Engineer: The target is the site-specific recombinase XerC from Candidatus Accumulibacter, and the binder is a nanobody.

The target sequence is: MAQIKFGKISLQGLALPPAGKRLTVYDTKVPKLALRVTPAGTKTFYVVKRAGTEMAWVKLGAFPEMTVEKAQAEAERILGEFASGANPAEARRTFKAEPTLTKFFTEYGTRHGEKLVVWRDMQQRFRDYLQKPLGDQKLTSITRTMIARALSELEKAGKAPATVKLVRALASGIFGKAIEWGYLESNPAQGVKVAGRTVSRDCAD

The starting nanobody is: QVQLVESGGGLVQVGGSLRLSCVVSGSVSLNAFTGWYRQAPGKRREMVADISPEGSTDYAGSVKGRFTISRDNAKKTSYLQMNNVKPEDTGVYYCRLELLEDYWGQGTQVTVSS

A model of the two together, with the target as the first chain:
Amino acid sequence: MAQIKFGKISLQGLALPPAGKRLTVYDTKVPKLALRVTPAGTKTFYVVKRAGTEMAWVKLGAFPEMTVEKAQAEAERILGEFASGANPAEARRTFKAEPTLTKFFTEYGTRHGEKLVVWRDMQQRFRDYLQKPLGDQKLTSITRTMIARALSELEKAGKAPATVKLVRALASGIFGKAIEWGYLESNPAQGVKVAGRTVSRDCAD
Amino acid sequence: QVQLVESGGGLVQVGGSLRLSCVVSGSVSLNAFTGWYRQAPGKRREMVADISPEGSTDYAGSVKGRFTISRDNAKKTSYLQMNNVKPEDTGVYYCRLELLEDYWGQGTQVTVSS
């Protein structure tokens, strides 16, 4: 699932898919807001919502006649209306799509981390290494590239490889719970590498 | 868990007709992008027809006017009506449902013979 921050320039700049294909991208601000792009260049906003027990798409309008801001507002209205009226799990999922990494880490601690023997070490590691580079980012806007960059900055600052590996592991664990709890569809920390790999391992895999 | 099961494939004579069906199960609605794709031997999988959540249809140029995509939301079934078939329509036909994830059926063989 490809995600970008929706804006007039970013949507105008999307590469058209080849004939026989479609491009679908999702907004980082409103995670269930989608733009569908055809080879002919038609760009249409949709929102993915739960209707009862089933997921469905609802058409909102065409870009650029419908602005990004209007599409976001209409998507939030539809998602909020549905969540407020019918499904506590969907309401929680809609709200969860908005938290920053720092705010989510608070929930992570309350629901899971406080039970772990290493919780104090995890809190210190988050505060020292993740909070500044990523903490203010919306959970859904954090990409693999952003995580890789944060880890690279620790390496440049002279942090030991073992420390960098622990920070990567912490990030992976946090995003793993975000998936389990319905905030995300995929783990952006998965597959992010740290320095110190051996050549023989890469060749064998 | 979402499953897509195609049926209705088989042998059809040039100029004949065939109707493919795709039954969708799981926690998804057909108010989604649903489509039919095909793959001929030695070629890549190509779109044949697509239907939007609101019901708008789109077709590959090679099938426009001959094929019709439709759906029955109550039966959670997508259809591809193939009329006036040609030898180049031979291949494996796959249904697709796109929501947050991509879902594909296992395919059904269509063979056009003279």

Which part of the target is involved?

Analyst: A patch of strands carrying Tyr26, Arg36, Tyr46, Val48, Glu54 through Trp57, and Lys59, bordered by loop residues Met1, Gly20 through Arg22, and Thr53. Numbering runs sequentially along each chain, with no antibody scheme. All structures and binding outcomes here are computed, not measured. Each candidate is compared with the reference, the best design so far.

Engineer: What does Leu99→Phe do in the nanobody's CDR3?

Analyst: It scores above the starting design and becomes the reference. Like leucine, phenylalanine rests against the target's Val48, Met55, Ala56 and Trp57, and the larger ring probably fills this hydrophobic patch better. A backbone hydrogen bond to target Tyr26 drops out, while the binder's Ser29 gains a bond to the backbone of target Met55 and its Leu100 reaches target Met1.

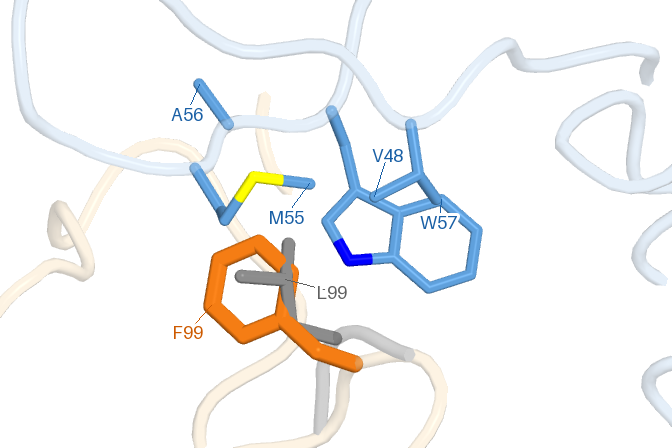
Leu99→Phe, with the old side chain in gray, the new in orange, and the target's Val48, Met55, Ala56 and Trp57 in blue. Only one of the repeated predictions is pictured each time, with dashes for its possible hydrogen bonds; the text goes by what most predictions agree on, which may be fewer bonds.

Engineer: And Pro53→Leu, in CDR2?

Analyst: That ranks far lower. Proline lies against the target's Tyr46 and Trp57, whereas the leucine variant cannot be placed reliably on the target. Proline's compact ring may suit those aromatic side chains, and it also restrains the loop.

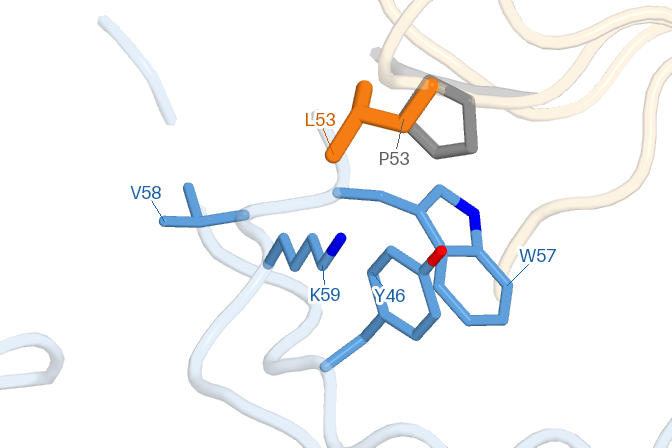
Pro53→Leu laid onto the reference pose, near target Tyr46, Trp57, Val58 and Lys59.

Engineer: How does the binder's Glu54→Gln fare, next door?

Analyst: Predicted affinity decreases. Glutamate forms a hydrogen bond with target Tyr46 and a salt bridge with target Lys59. Glutamine still touches the lysine but makes neither bond. Since the two side chains are similar in size, the negative charge seems to matter.

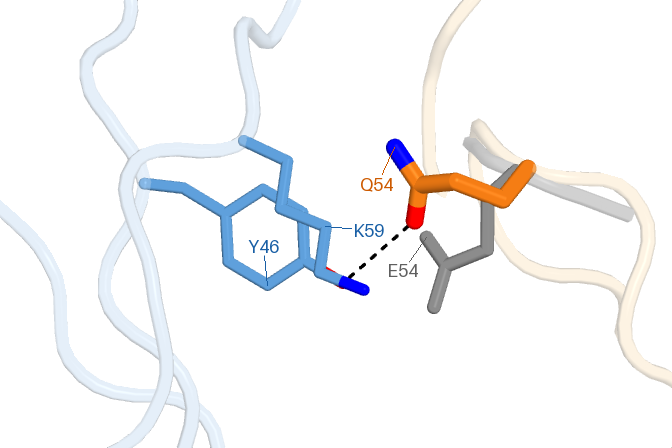
The binder's Glu54→Gln beside target Tyr46 and Lys59.

Engineer: What about Gly26→Asn in CDR1?

Analyst: It comes out behind in the prediction. Glycine only grazes the target's Glu54, and asparagine finds no lasting contact. The binder's Asn31 gains contact with target Ala56, but its Ser27 loses a backbone hydrogen bond to target Met55, and its Ser29 and Lys76 lose hold of target Glu54. Glycine may permit a loop shape that other residues resist.

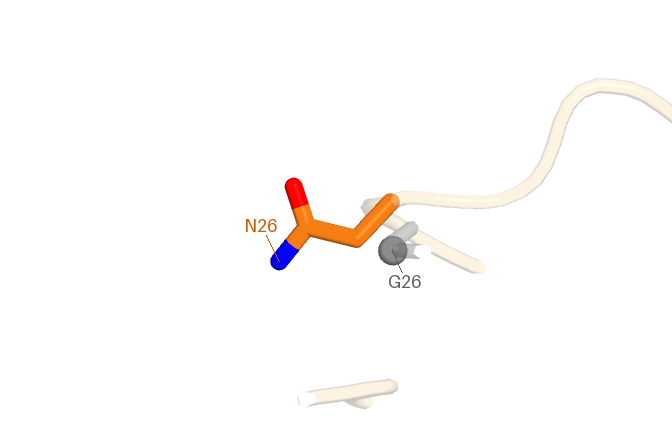
Gly26→Asn, with no target residue near enough to be drawn.

Engineer: Ser27→Ile, one position along?

Analyst: This is predicted to be deleterious. Serine pairs backbone to backbone with target Met55, while isoleucine only leans against it. The binder's Val2 now touches Met55 and its Val28 bonds to target Thr53, but Ser29's hydrogen bonds to Met55 disappear, as does the salt bridge from binder Lys76 to target Glu54. The branched side chain appears to shift CDR1 along the strand.

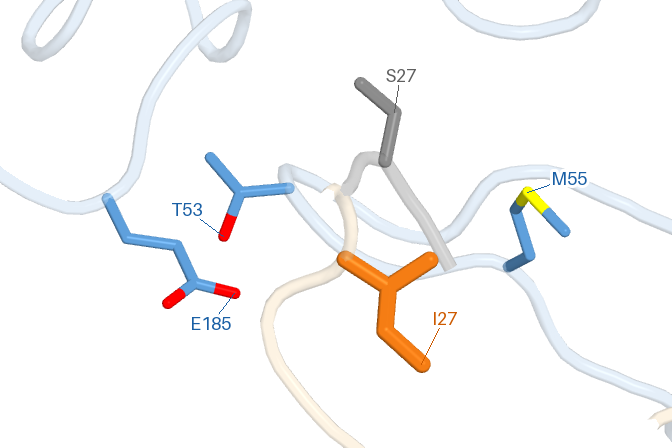
Ser27→Ile with target Thr53, Met55 and Glu185.

Engineer: What happens with Pro53→Gly?

Analyst: It scores far below the reference. Proline's contacts with target Tyr46 and Trp57 give way to no dependable pose. With both a larger and a smaller residue faring badly, the likely requirement is proline's particular shape and rigidity.

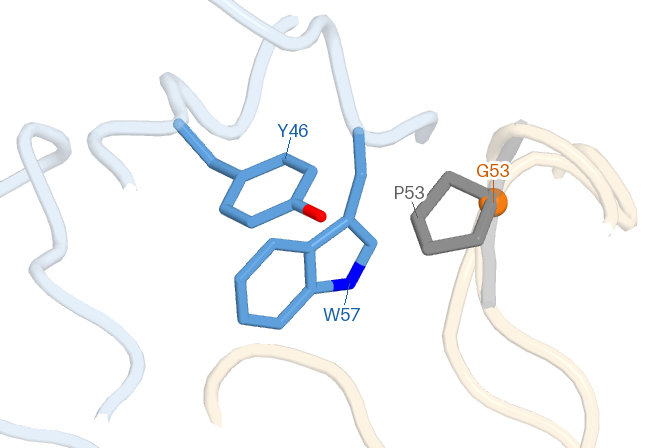
Pro53→Gly laid onto the reference pose, beside target Tyr46 and Trp57.

Engineer: And Ser52→Thr, also in CDR2?

Analyst: Predicted affinity increases, so this candidate, carrying Phe99 and Thr52, becomes the reference. Serine has no stable contact, and threonine merely brushes target Tyr46. The binder's Asp50 now pairs with target Arg22 rather than Arg36, and its Glu54 settles against target Lys59. The added methyl might steady the loop, but the contacts don't clearly explain the gain.

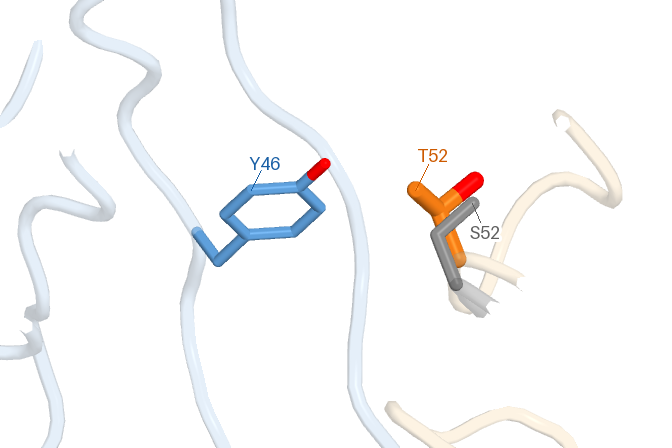
Ser52→Thr next to target Tyr46.

Engineer: How about Glu54→Trp on the binder?

Analyst: The prediction puts it far behind. Glutamate lies against target Tyr46 and Lys59, with a hydrogen bond to one and a salt bridge to the other. Tryptophan yields no trustworthy pose. It removes the charge, as glutamine does, and its bulk probably adds a problem of fit.

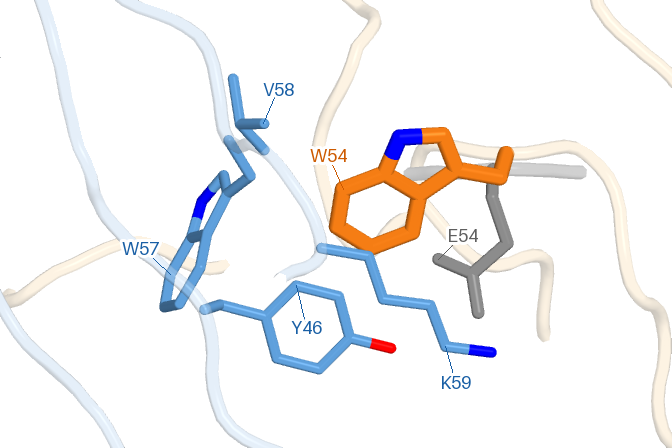
The binder's Glu54→Trp laid onto the reference pose, near target Tyr46, Trp57, Val58 and Lys59.

Engineer: What does Leu100→Pro do in CDR3?

Analyst: It ranks higher and joins Phe99 and Thr52 in the reference. Leucine touches the target's Met1 and Tyr26; proline keeps those and also meets Val48. A backbone hydrogen bond from binder Phe99 to Tyr26, which comes and goes between predictions, is absent here. Proline plausibly stiffens the loop while still offering a nonpolar surface.

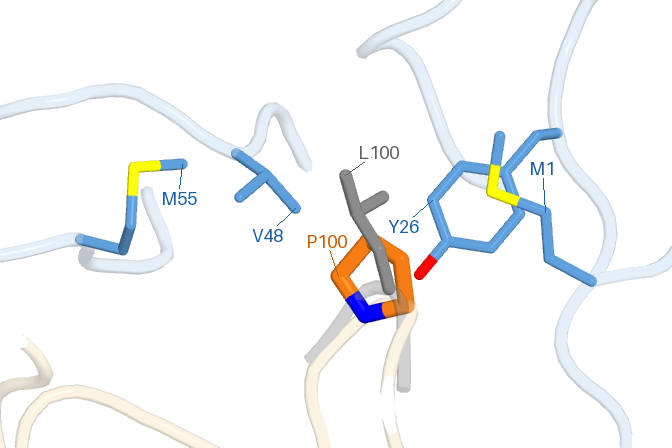
Leu100→Pro among target Met1, Tyr26, Val48 and Met55.

Engineer: And Gly26→Val?

Analyst: Predicted affinity decreases sharply. Glycine's faint touch on target Glu54 goes, and valine makes no consistent contact. The binder's Glu98 gains a hydrogen bond to target Thr24, but its Ser27 and Ser29 both lose their backbone pairing with target Met55. As with asparagine, a side chain here seems to pull CDR1 out of position.

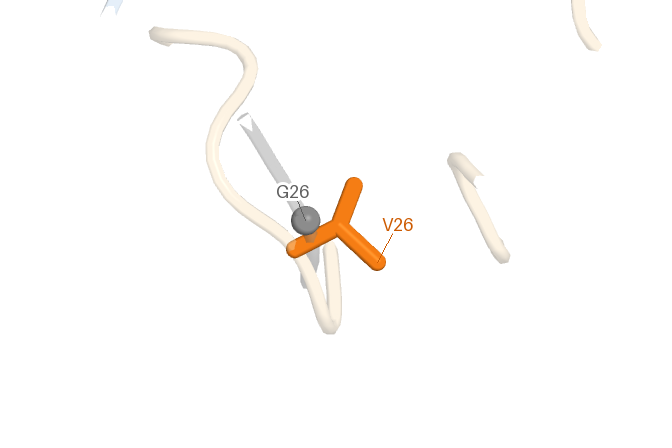
Gly26→Val, with no target residue within drawing range.

Engineer: What about Asp50→Glu in CDR2?

Analyst: It is predicted to be neutral, so Asp50 stays. Aspartate forms a salt bridge with target Arg22, and the longer glutamate reaches Arg36 as well. Either acid suits this basic spot, and an added salt bridge need not improve a design.

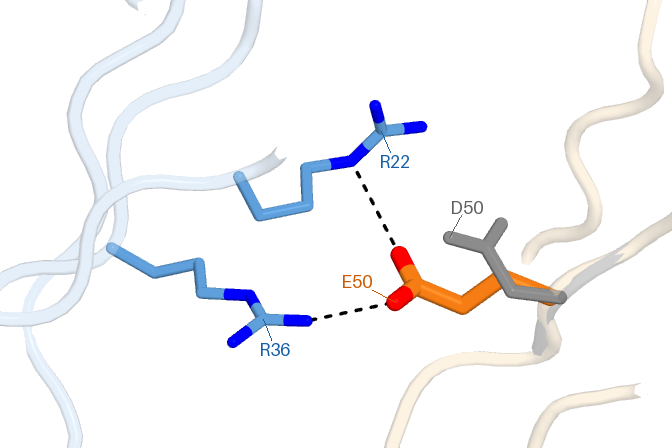
Asp50→Glu with target Arg22 and Arg36.

Engineer: And Ser27→Asn?

Analyst: It scores about level with the reference, which keeps serine. Both residues make the backbone hydrogen bond to target Met55. Set beside isoleucine, this suggests that a small polar side chain is acceptable because it leaves the pairing intact.

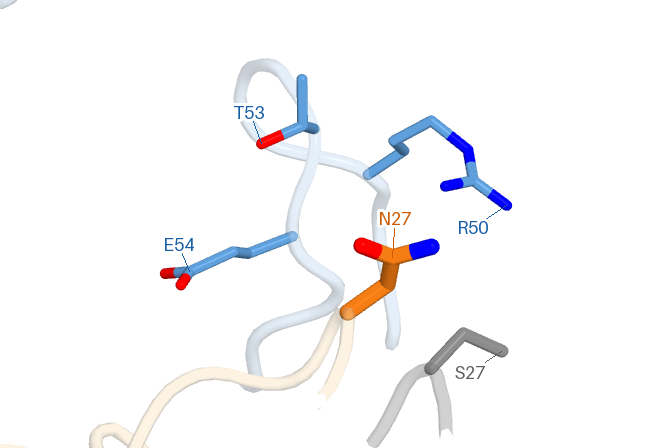
Ser27→Asn near target Arg50, Thr53 and Glu54.

Engineer: How does Ser29→Arg do, further along CDR1?

Analyst: It ranks much lower. Arginine keeps serine's backbone bond to target Met55 and adds a salt bridge to target Glu54, and binder Glu98 picks up target Thr24. However, serine's contact with target Ala56 is lost, along with the backbone bond from binder Asn31 to target Trp57. Close pairing with the strand seems worth more than the new charge pair.

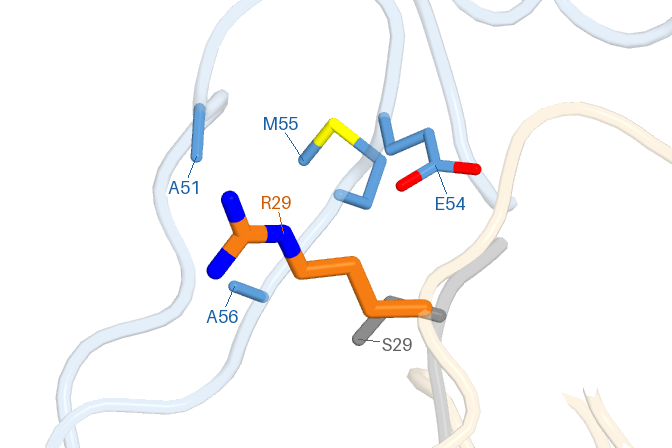
Ser29→Arg with target Ala51, Glu54, Met55 and Ala56.

Engineer: What if the change is Phe99→Leu, restoring the original residue?

Analyst: That is predicted to be strongly deleterious. Leucine keeps target Met55, Ala56 and Trp57 but, in this background, misses Val48. The binder's Glu54 also stops resting on target Tyr46, though its Glu98 bonds to target Thr24. This supports the idea that the ring fills the patch better.

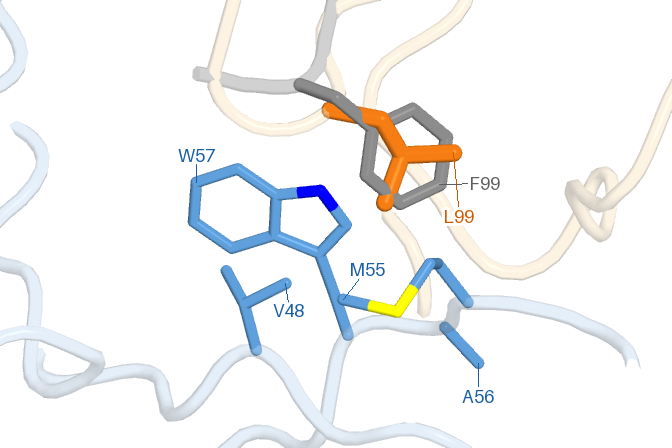
Phe99→Leu against target Val48, Met55, Ala56 and Trp57.

Engineer: And Phe33→Tyr in CDR1?

Analyst: It comes out far behind in the prediction. Phenylalanine nestles against the target's Arg36, Tyr46 and Trp57, while tyrosine leaves the complex without a credible pose. The only addition is a hydroxyl, which may lack room or a hydrogen-bonding partner there.

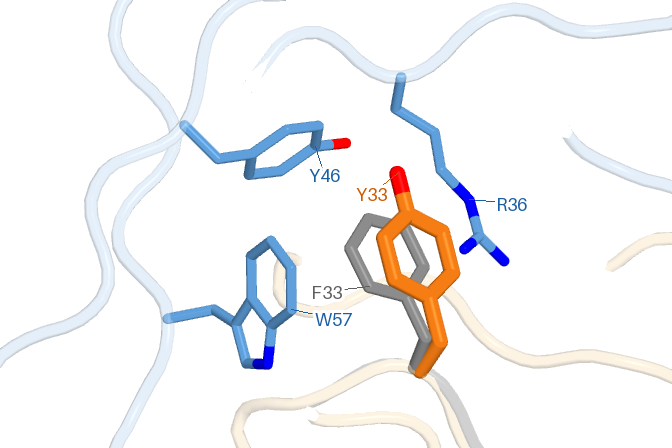
Phe33→Tyr laid onto the reference pose, with target Arg36, Tyr46 and Trp57.

Engineer: Which design is best overall?

Analyst: The one with Ser52→Thr/Leu99→Phe/Leu100→Pro. It ranks far above the start, and its interface is predicted with confidence.

Its sequence is: QVQLVESGGGLVQVGGSLRLSCVVSGSVSLNAFTGWYRQAPGKRREMVADITPEGSTDYAGSVKGRFTISRDNAKKTSYLQMNNVKPEDTGVYYCRLEFPEDYWGQGTQVTVSS

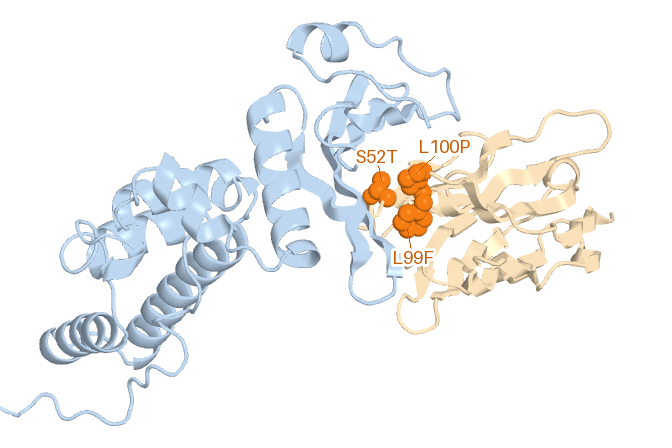
The final complex, with the target in pale blue, the binder in pale orange, and the changed side chains as orange spheres.

Engineer: So what does this target want from a binder?

Analyst: The predictions favor close nonpolar packing around the target's Tyr46, Val48 and Trp57. On the binder, that means phenylalanine at 33 and 99 and proline at 53 and 100, with threonine preferred to serine at 52. They also favor acids facing the target's basic residues: binder Glu54 toward Lys59, and aspartate or glutamate at 50 toward Arg22. The binder's Asp58 and Glu98 pair with target Arg22 and Arg36 respectively, though neither is varied.

CDR1 does best when the backbones of residues 27, 29 and 31 pair with the target's Met55 and Trp57, helped by glycine at 26, serine or asparagine at 27, and serine at 29. The predictions argue against a side chain at binder position 26, isoleucine at 27, arginine at 29, a hydroxyl on the ring at 33, replacing Pro53, or giving up the charge at 54.